The site on this Streptomyces DUF2442 domain-containing protein posed a mixed chemical problem: exposed phenylalanines and a largely apolar strand sat beside a helix studded with charges. A binder had to cover the greasy surface without leaving polar groups stripped of water and unpaired.

The target sequence was: MEHAPILVQRISPAGGRRVVIRIRGVDTVLGVAFSDADLIEFLRRIEIPDPDELVLGDSEVIAWQGGRPHQYE

The starting nanobody was: QWQLVESGGGLVQAGGSLRLSCTASGFTFSEYTMGWYRQTAGNEREWVAFISIFGSPNYADSVKGRFTISRDNAKNTVYLQMNSLKPEDTAVYYCAAKTVYELEPSHWGQGTPVTVSS

The predicted pose of the binder on its target:
């Protein structure tokens, strides 16, 4: 978790979760996801291979920071 | 200068349906999360629905199963199909837009009134 490159931050009060990619200690915000479909497309936009398999397969490269995985509200 | 123009509001009997439209100009529509808020007199605006830039919808609990949000990026238009309307849905409905980085909308329409009579 500490070293996971894809961070899905805790659920915002208005719903949704900020998605961040961490590369060499630098965080880049991809956007606020409101569903697994949003998360998958954010990852696809930055050319992560097979992002649906990563998200739906609960890959360890995705750290869910608070709440349960796959929950956005 | 950006613009959001709502249409489709009006008077409808309880149990009826309305379809709201919002046409956008002056910004790159496909890069904005689009949504609808509503407001009754003397109250704060409340969130109704958002649709992400990828087409993923999200709804307030009070409208789930009755309202459907959709978008047509070719027409710069977002829609709200409102079914099984109740008197409690009576409000002014506002189109709203935000970037993927914003938590709150930065672009607002003028509002379109919806009245649901019993």
């Amino acid at each position: 978790m500490e070293h996971a490159p894809i961070l899905v931050q805790r659920i915002s009060p208005a719903g949704g979760r900020r998605v961040v990619i961490r590369i060499r200690g630098v965080d880049t915000v991809l956007g606020v996801a409101f569903s697994d479909a949003d998360l998958i497309e954010f990852l696809r936009r930055i050319e992560i291979p097979d992002p649906d398999e990563l998200v739906l397969g609960d890959s360890e490269v995705i750290a869910w920071q608070g709440g349960r995985p796959h929950q956005y509200e | 200068q950006w613009q959001l123009v709502e249409s489709g509001g009006g008077l409808v009997q309880a149990g009826g349906s309305l379809r709201l439209s919002c046409t956008a100009s002056g910004f790159t529509f496909s890069e904005y999360t689009m949504g609808w808020y509503r407001q009754t007199a003397g109250n704060e605006r409340e969130w109704v629905a958002f649709i992400s830039i990828f087409g993923s919808p999200n709804y307030a609990d009070s409208v789930k199963g009755r309202f459907t949000i959709s978008r047509d990026n070719a027409k710069n238009t977002v829609y709200l199909q409102m079914n099984s309307l109740k008197p409690e849905d009576t409000a002014v409905y506002y189109c709203a837009a935000k970037t993927v980085y914003e938590l709150e909308p930065s672009h607002w329409g003028q509002g379109t009134p919806v009245t649901v009579s019993s």

All structures and effects on binding were computed, not measured. Numbering runs sequentially along each chain, not by an antibody scheme, and every mutation was in the binder.

The first mutant combined p.Ser52Tyr, p.Phe54Lys, p.Asn58Ser and p.Tyr101Phe. In CDR2, Ser52 had hydrogen-bonded to target Asp38, Phe54 had lain against the target helix at Asp38, Glu41, Phe42 and Arg45, and Asn58 had touched target Phe34. In CDR3, Tyr101 had rested on target Val29. Once these mutations were in the sequence, predicted affinity was lower. No reliable pose emerged, so I could only suspect that removing a ring from the helix and crowding a small hydrogen-bonding site both contributed.

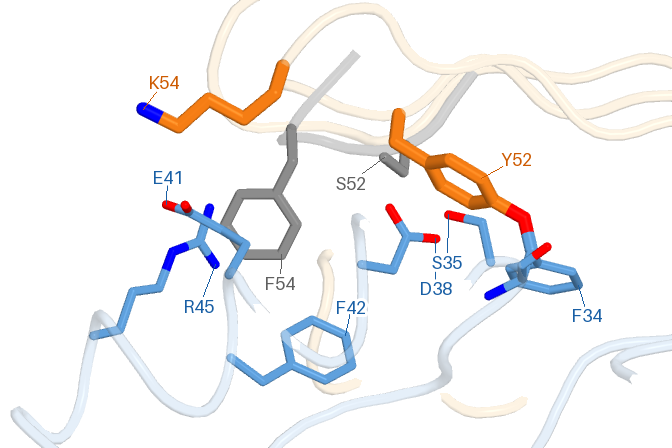
Binder p.Phe54Lys and p.Ser52Tyr near target Asp38, Glu41 and Phe42, with old side chains gray, new ones orange and target residues blue. Each close-up shows one of several predicted models, with close polar atoms joined by dashes; the description keeps to bonds found in a majority of the models.

Again from the starting design, p.Ser52Thr, p.Phe54Lys, p.Asn58Val and p.Tyr101Phe altered the same contacts with the target's helix, Phe34 and Val29. Under this set, modelled binding was worse, and the binder's placement was uncertain. Threonine retained a hydroxyl at 52 without rescuing anything, which cast suspicion on the shared mutations, especially the lysine.

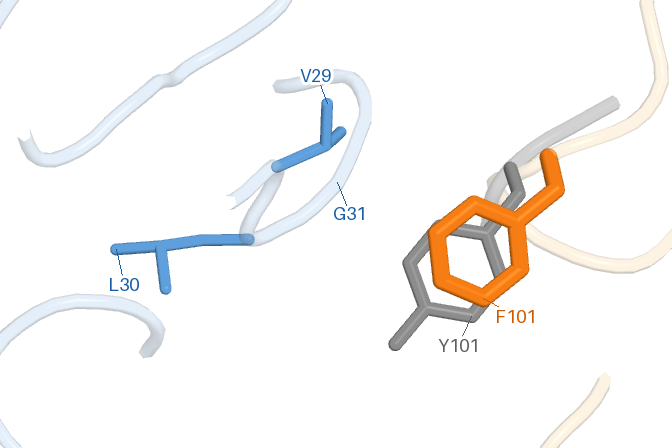
Binder p.Tyr101Phe, overlaid on the earlier pose, with target Val29, Leu30 and Gly31.

Next, p.Phe54Leu changed the ring on the helix, while p.Val100Gln replaced a CDR3 valine that touched target Gly31 and Phe42 and shared a backbone hydrogen bond with target Val32. Introduced together, they compromised the predicted affinity. There was no trustworthy complex to inspect, but both plausibly reduced the apolar cover over target Phe42.

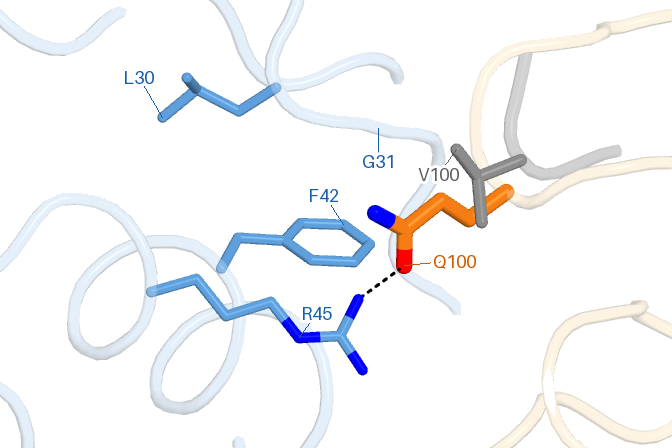
Binder p.Val100Gln with target Leu30, Gly31, Phe42 and Arg45.

Another mutant carried p.Ser52Arg, p.Phe54Tyr, p.Ser56Asn and p.Tyr101Arg. The two serines had hydrogen-bonded to target Asp38 and Ser35, respectively, and the rings had met the helix and target Val29. The computed verdict was a probable impairment, with no settled pose. Arginine might seem suited to an acidic helix, but its length may have been awkward where serine already reached.

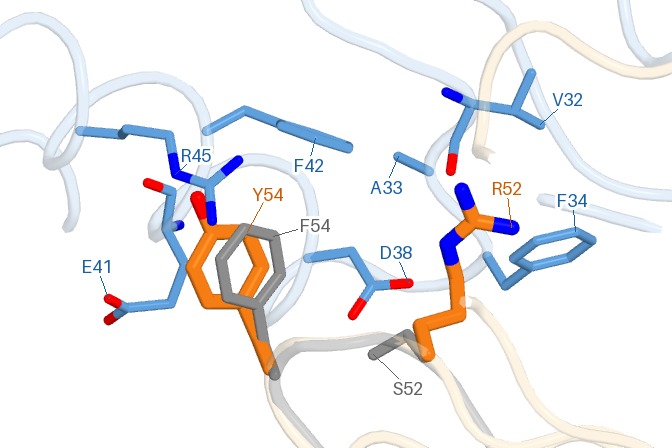
Binder p.Phe54Tyr and p.Ser52Arg, overlaid on the earlier pose, with target Phe34, Asp38 and Phe42.

The pair p.Lys98Phe and p.Val100Tyr lay within CDR3, where Lys98 had leaned on target Phe34 and Val100 on target Gly31 and Phe42. Honestly, this mutant looked like an improvement in the prediction, and it became the current lead. Tyr100 kept the valine's contacts, including the backbone bond, and also reached target Leu30, whereas Phe98 found no steady partner. Elsewhere, binder Phe50 gained target Ala14, binder Ser56 bonded to target Asp38, and binder Tyr101 loosened from target Val29. Broader coverage of the strand by tyrosine seemed the likeliest explanation, though it was not tested alone.

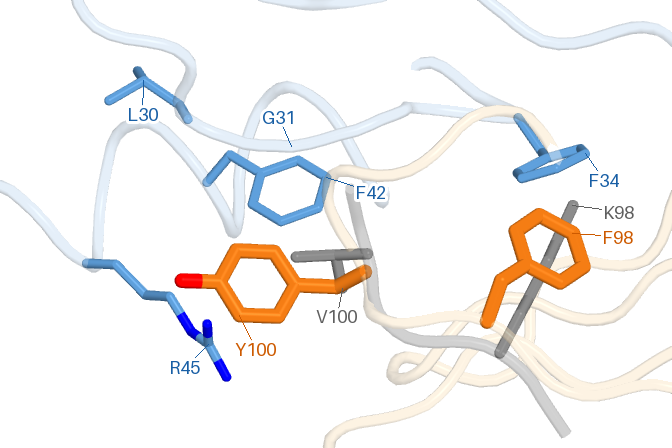
Binder p.Val100Tyr and p.Lys98Phe with target Leu30, Gly31, Phe34 and Phe42.

On that background came p.Glu31Tyr, p.Phe54Val, p.Ser56Tyr and p.Tyr101Leu. Glu31 in CDR1 had formed a salt bridge with target Arg45, Phe54 had covered the helix, Ser56 had bonded to target Ser35 and Asp38, and Tyr101 had only grazed the strands. With these in place, expected affinity was far lower and the pose unresolved. Losing polar and aromatic contacts along one helix was probably too much at once.

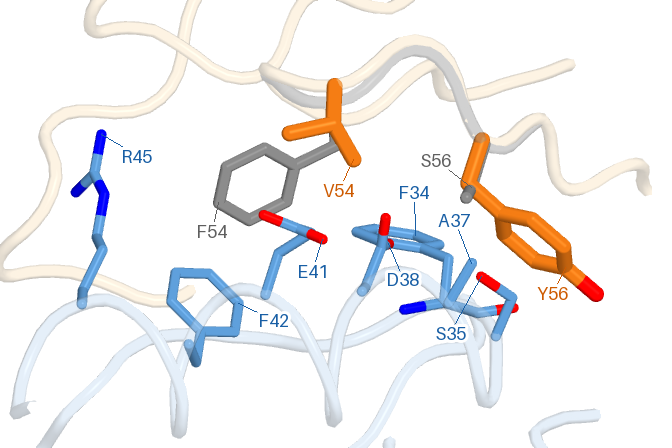
Binder p.Phe54Val and p.Ser56Tyr, overlaid on the earlier pose, with target Ser35, Asp38 and Glu41.

Together, p.Phe54Leu and p.Tyr100Pro replaced both rings that touched target Phe42. Under these mutations, computed binding was far worse, and no dependable pose remained. Proline lacks an amide hydrogen and restricts the backbone, so it may also have disturbed the pairing with target Val32.

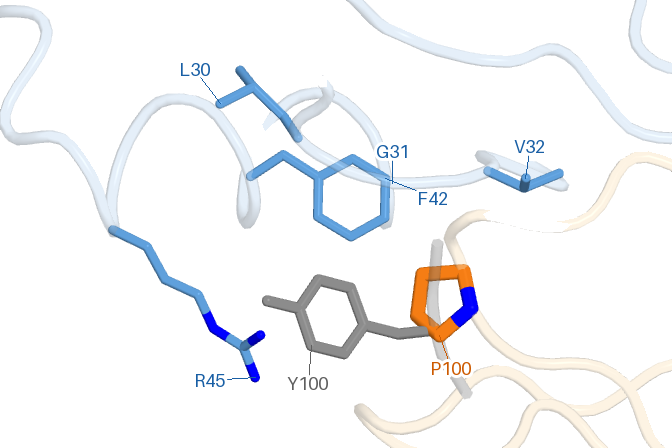
Binder p.Tyr100Pro with target Leu30, Gly31, Val32 and Phe42.

The single mutation p.Leu103Glu put a charge where a CDR3 leucine had rested against target Arg18 and Val32. Introduced into the binder, it left predicted affinity roughly conserved, and the current lead kept leucine. Glu103 formed salt bridges with target Arg10 and Arg18, which presumably just repaid the lost packing and the cost of desolvating the charges.

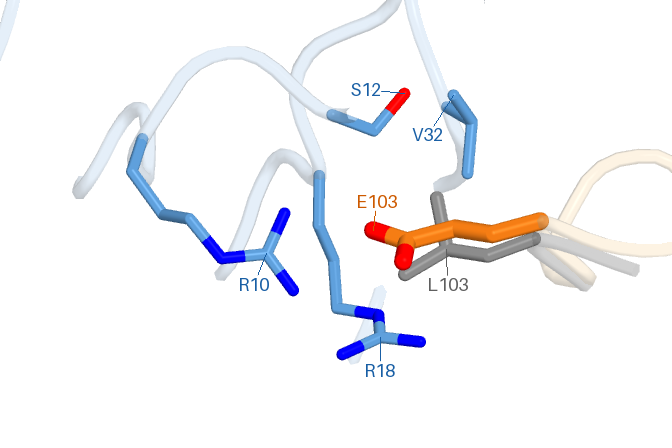
Binder p.Leu103Glu with target Arg10, Arg18 and Val32.

In CDR2, p.Phe50Ile and p.Ser56Tyr replaced a ring lying on target Ala14 and Phe34 and the serine bonded to target Ser35 and Asp38. The modelled result was a probable improvement, and both were carried forward. Ile50 still touched target Phe34, while Tyr56 lay against target Ala37 and Glu41. Binder Phe98 and Leu103 picked up target Phe34 and Ser12, respectively, although framework Lys64 lost its salt bridge to target Glu73. The added packing may have outweighed the lost polar bonds.

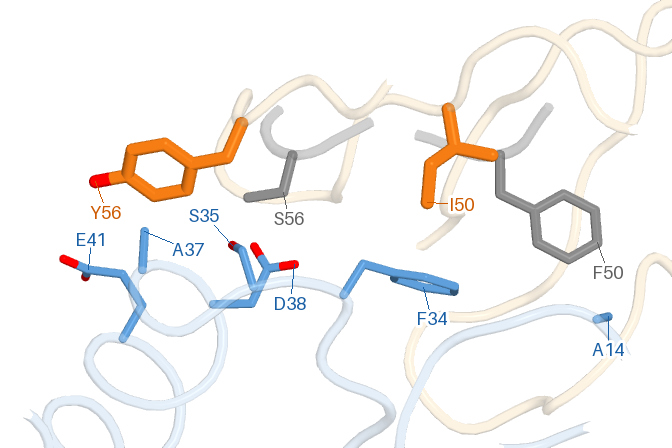
Binder p.Ser56Tyr and p.Phe50Ile with target Phe34, Ala37 and Glu41.

Then p.Ile50Phe alone reverted the isoleucine on target Phe34. Frankly, this looked like a large step backward in the prediction, with no credible pose. Phe50 had been accommodated alongside Ser56, so I inferred that the positions were coupled, with Tyr56 tolerating isoleucine at 50 but not phenylalanine.

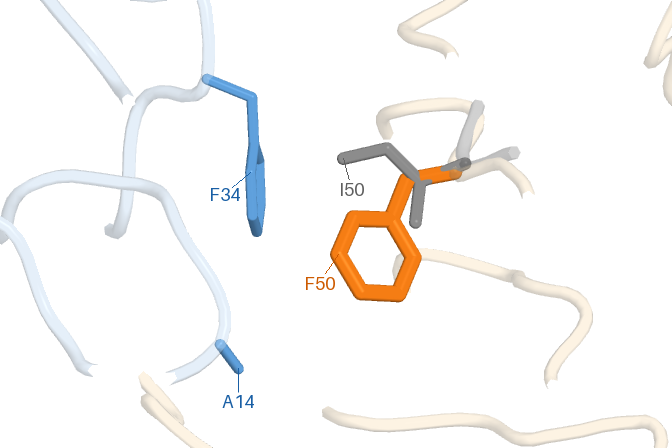
Binder p.Ile50Phe with target Ala14 and Phe34.

A broader mutant joined p.Ile50Phe to p.Ile53Thr, p.Phe54Leu and p.Phe98Met. Ile50 and Phe98 had contacted target Phe34, Ile53 had brushed target Phe42 and Arg45, and Phe54 had sat on the helix. Once all were present, predicted affinity was much lower, and the binder could not be placed reliably. Pairing Phe50 with Tyr56 might have sufficed for that, so the other mutations were hard to judge.

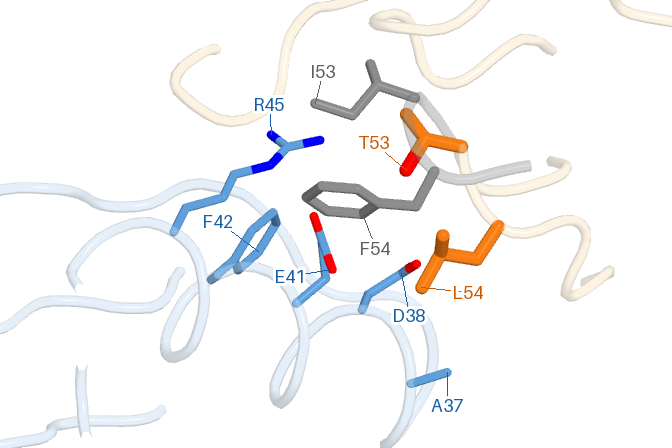
Binder p.Phe54Leu and p.Ile53Thr with target Asp38, Glu41, Phe42 and Arg45.

The next set was p.Ile50Val, p.Tyr56Ser, p.Asn58Ile and p.Phe98Lys. Tyr56 had covered target Ala37 and Glu41, and the others had all touched target Phe34. Under this combination, modelled binding was better, making it the current lead. Val50 stayed on target Phe34, which Lys98 only skimmed, and Ser56 recovered its bonds to target Ser35 and Asp38. Ile58 spread across target Gly15, Phe34 and Glu73. Binder Glu31 and Lys64 regained their salt bridges, and framework Trp47 met target Ala14, while binder Leu103 left target Ser12. Isoleucine plausibly suited the surface around target Phe34 better than asparagine, but its share could not be separated.

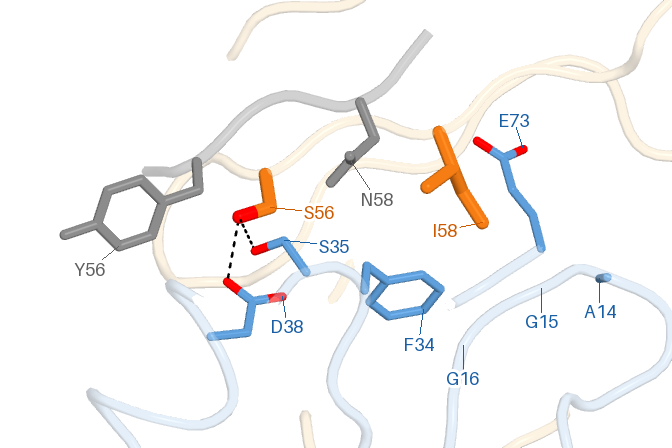
Binder p.Tyr56Ser and p.Asn58Ile with target Gly15, Phe34, Ser35, Asp38 and Glu73.

By itself, p.Phe54Gln swapped the ring against target Asp38, Glu41, Phe42 and Arg45 for an amide. It gave a computed affinity that was severely compromised, and no convincing pose. Here position 54 was isolated. Its ring probably covered target Phe42 and the aliphatic stems of the charged residues, so this face of the helix was more apolar than its sequence suggested.

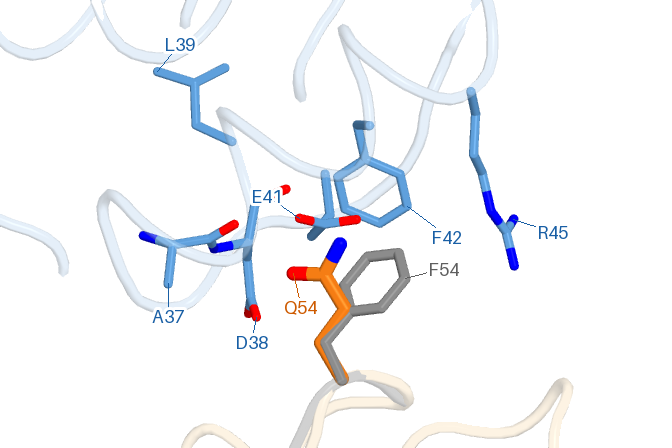
Binder p.Phe54Gln, overlaid on the earlier pose, with target Asp38, Glu41, Phe42 and Arg45.

With p.Val50Trp, the small side chain on target Phe34 became an indole. The prediction was a probable improvement, and this mutant became the current lead. Trp50 touched the same target residue and gained no new partner, so the contacts alone did not explain the gain. A broader surface against that ring was one possibility. Bulk alone thus seemed a poor explanation for the earlier trouble with Phe50, which had arisen with tyrosine at 56.

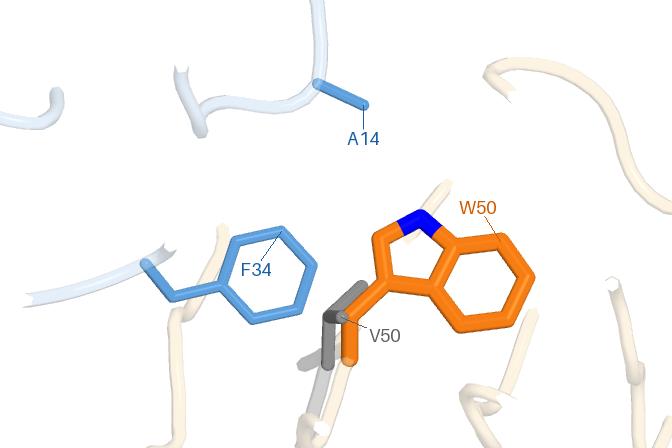
Binder p.Val50Trp with target Ala14 and Phe34.

Positive charges arrived with p.Glu31Lys and p.Tyr100Arg. Glu31 by then had no steady partner, while Tyr100 lay over target Leu30, Gly31 and Phe42. In truth, the mutant looked like a major step backward in the calculation, and its pose was undetermined. Repulsion from target Arg45 and loss of the ring were both plausible causes.

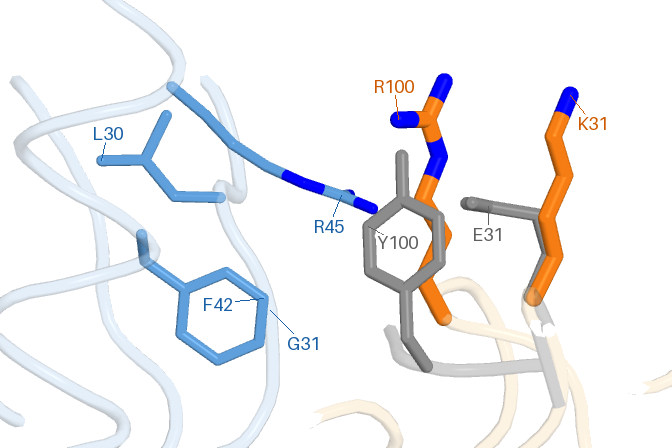
Binder p.Tyr100Arg and p.Glu31Lys, overlaid on the earlier pose, with target Leu30, Phe42 and Arg45.

The acidic counterpart, p.Glu31Asp with p.Tyr100Glu, replaced the same unpartnered glutamate and strand-covering tyrosine. With these in the sequence, expected affinity was lower. Glu100 kept the backbone bond to target Val32, touched target Phe42 and formed a salt bridge with target Arg45, but ceded target Leu30 and Gly31 to binder Tyr101, which also regained target Val29. Asp31 made no lasting contact. Apparently even a complementary charge could not replace the aromatic packing.

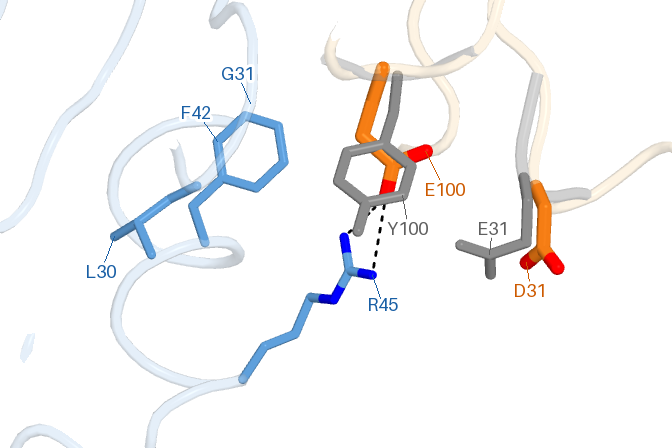
Binder p.Tyr100Glu and p.Glu31Asp with target Leu30, Gly31, Phe42 and Arg45.

In another pair, p.Ile58Phe enlarged the residue on target Gly15, Phe34 and Glu73, and p.Leu103Gln replaced the leucine on target Arg18 and Val32. Under these, predicted binding was far worse. Phe58 kept its partners and added target Ala14, while Gln103 held target Arg18 but lost Val32. Such modest shifts did not explain the size of the drop. Since glutamate had been tolerated at 103, I suspected a strained fit at 58.

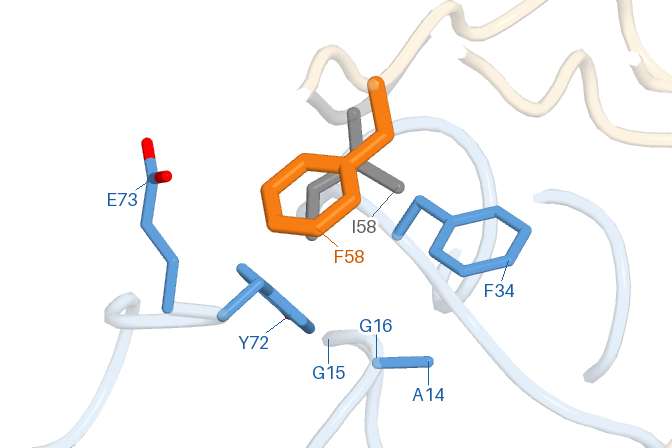
Binder p.Ile58Phe with target Ala14, Gly15, Phe34 and Glu73.

The mutations p.Ile58Glu and p.Tyr100Trp changed that same isoleucine and the tyrosine over target Leu30, Gly31 and Phe42. Introduced together, they badly compromised modelled affinity and left no reliable pose. Glutamate may have been repelled by target Glu73, or the indole may have fitted the strand poorly.

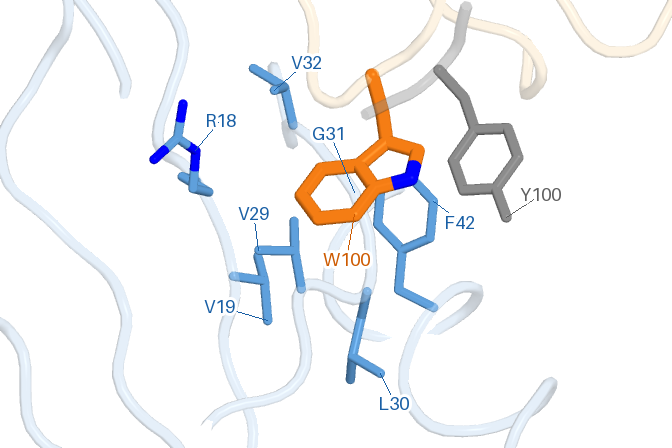
Binder p.Tyr100Trp, overlaid on the earlier pose, with target Leu30, Gly31, Val32 and Phe42.

The best design overall was therefore the lead that acquired Trp50. It differed from the start by p.Phe50Trp, p.Asn58Ile and p.Val100Tyr, and was predicted to bind far better, with a confidently modelled interface.

Its sequence was: QWQLVESGGGLVQAGGSLRLSCTASGFTFSEYTMGWYRQTAGNEREWVAWISIFGSPIYADSVKGRFTISRDNAKNTVYLQMNSLKPEDTAVYYCAAKTYYELEPSHWGQGTPVTVSS

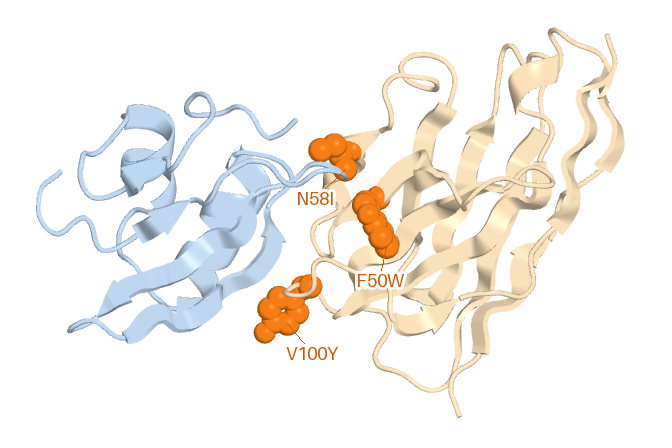
The whole final complex, with the target pale blue, the binder pale orange and side chains that differ from the start as orange spheres.

Taken together, the predictions favored apolar cover for target Phe34 and Phe42. Around target Phe42, that meant binder Phe54 on the helix and Tyr100 along the strand, its backbone paired with target Val32. Around target Phe34, it meant binder Trp50 and a branched aliphatic Ile58, supported by Thr33. Small hydroxyl side chains at binder 52 and 56 supplied hydrogen bonds to target Asp38 and Ser35, and framework Trp47 and Lys64 met target Ala14 and Glu73. Binder position 103 accepted leucine or glutamate.

The predictions argued most directly against glutamine at binder 54, although every mutant lacking Phe54 fared worse, and against combining Phe50 with Tyr56. Less directly, because other mutations came along, they disfavored proline, glutamine, tryptophan or a charge at 100, and phenylalanine or glutamate at 58. Where a mutation traded packing for a salt bridge, predicted binding at best broke even.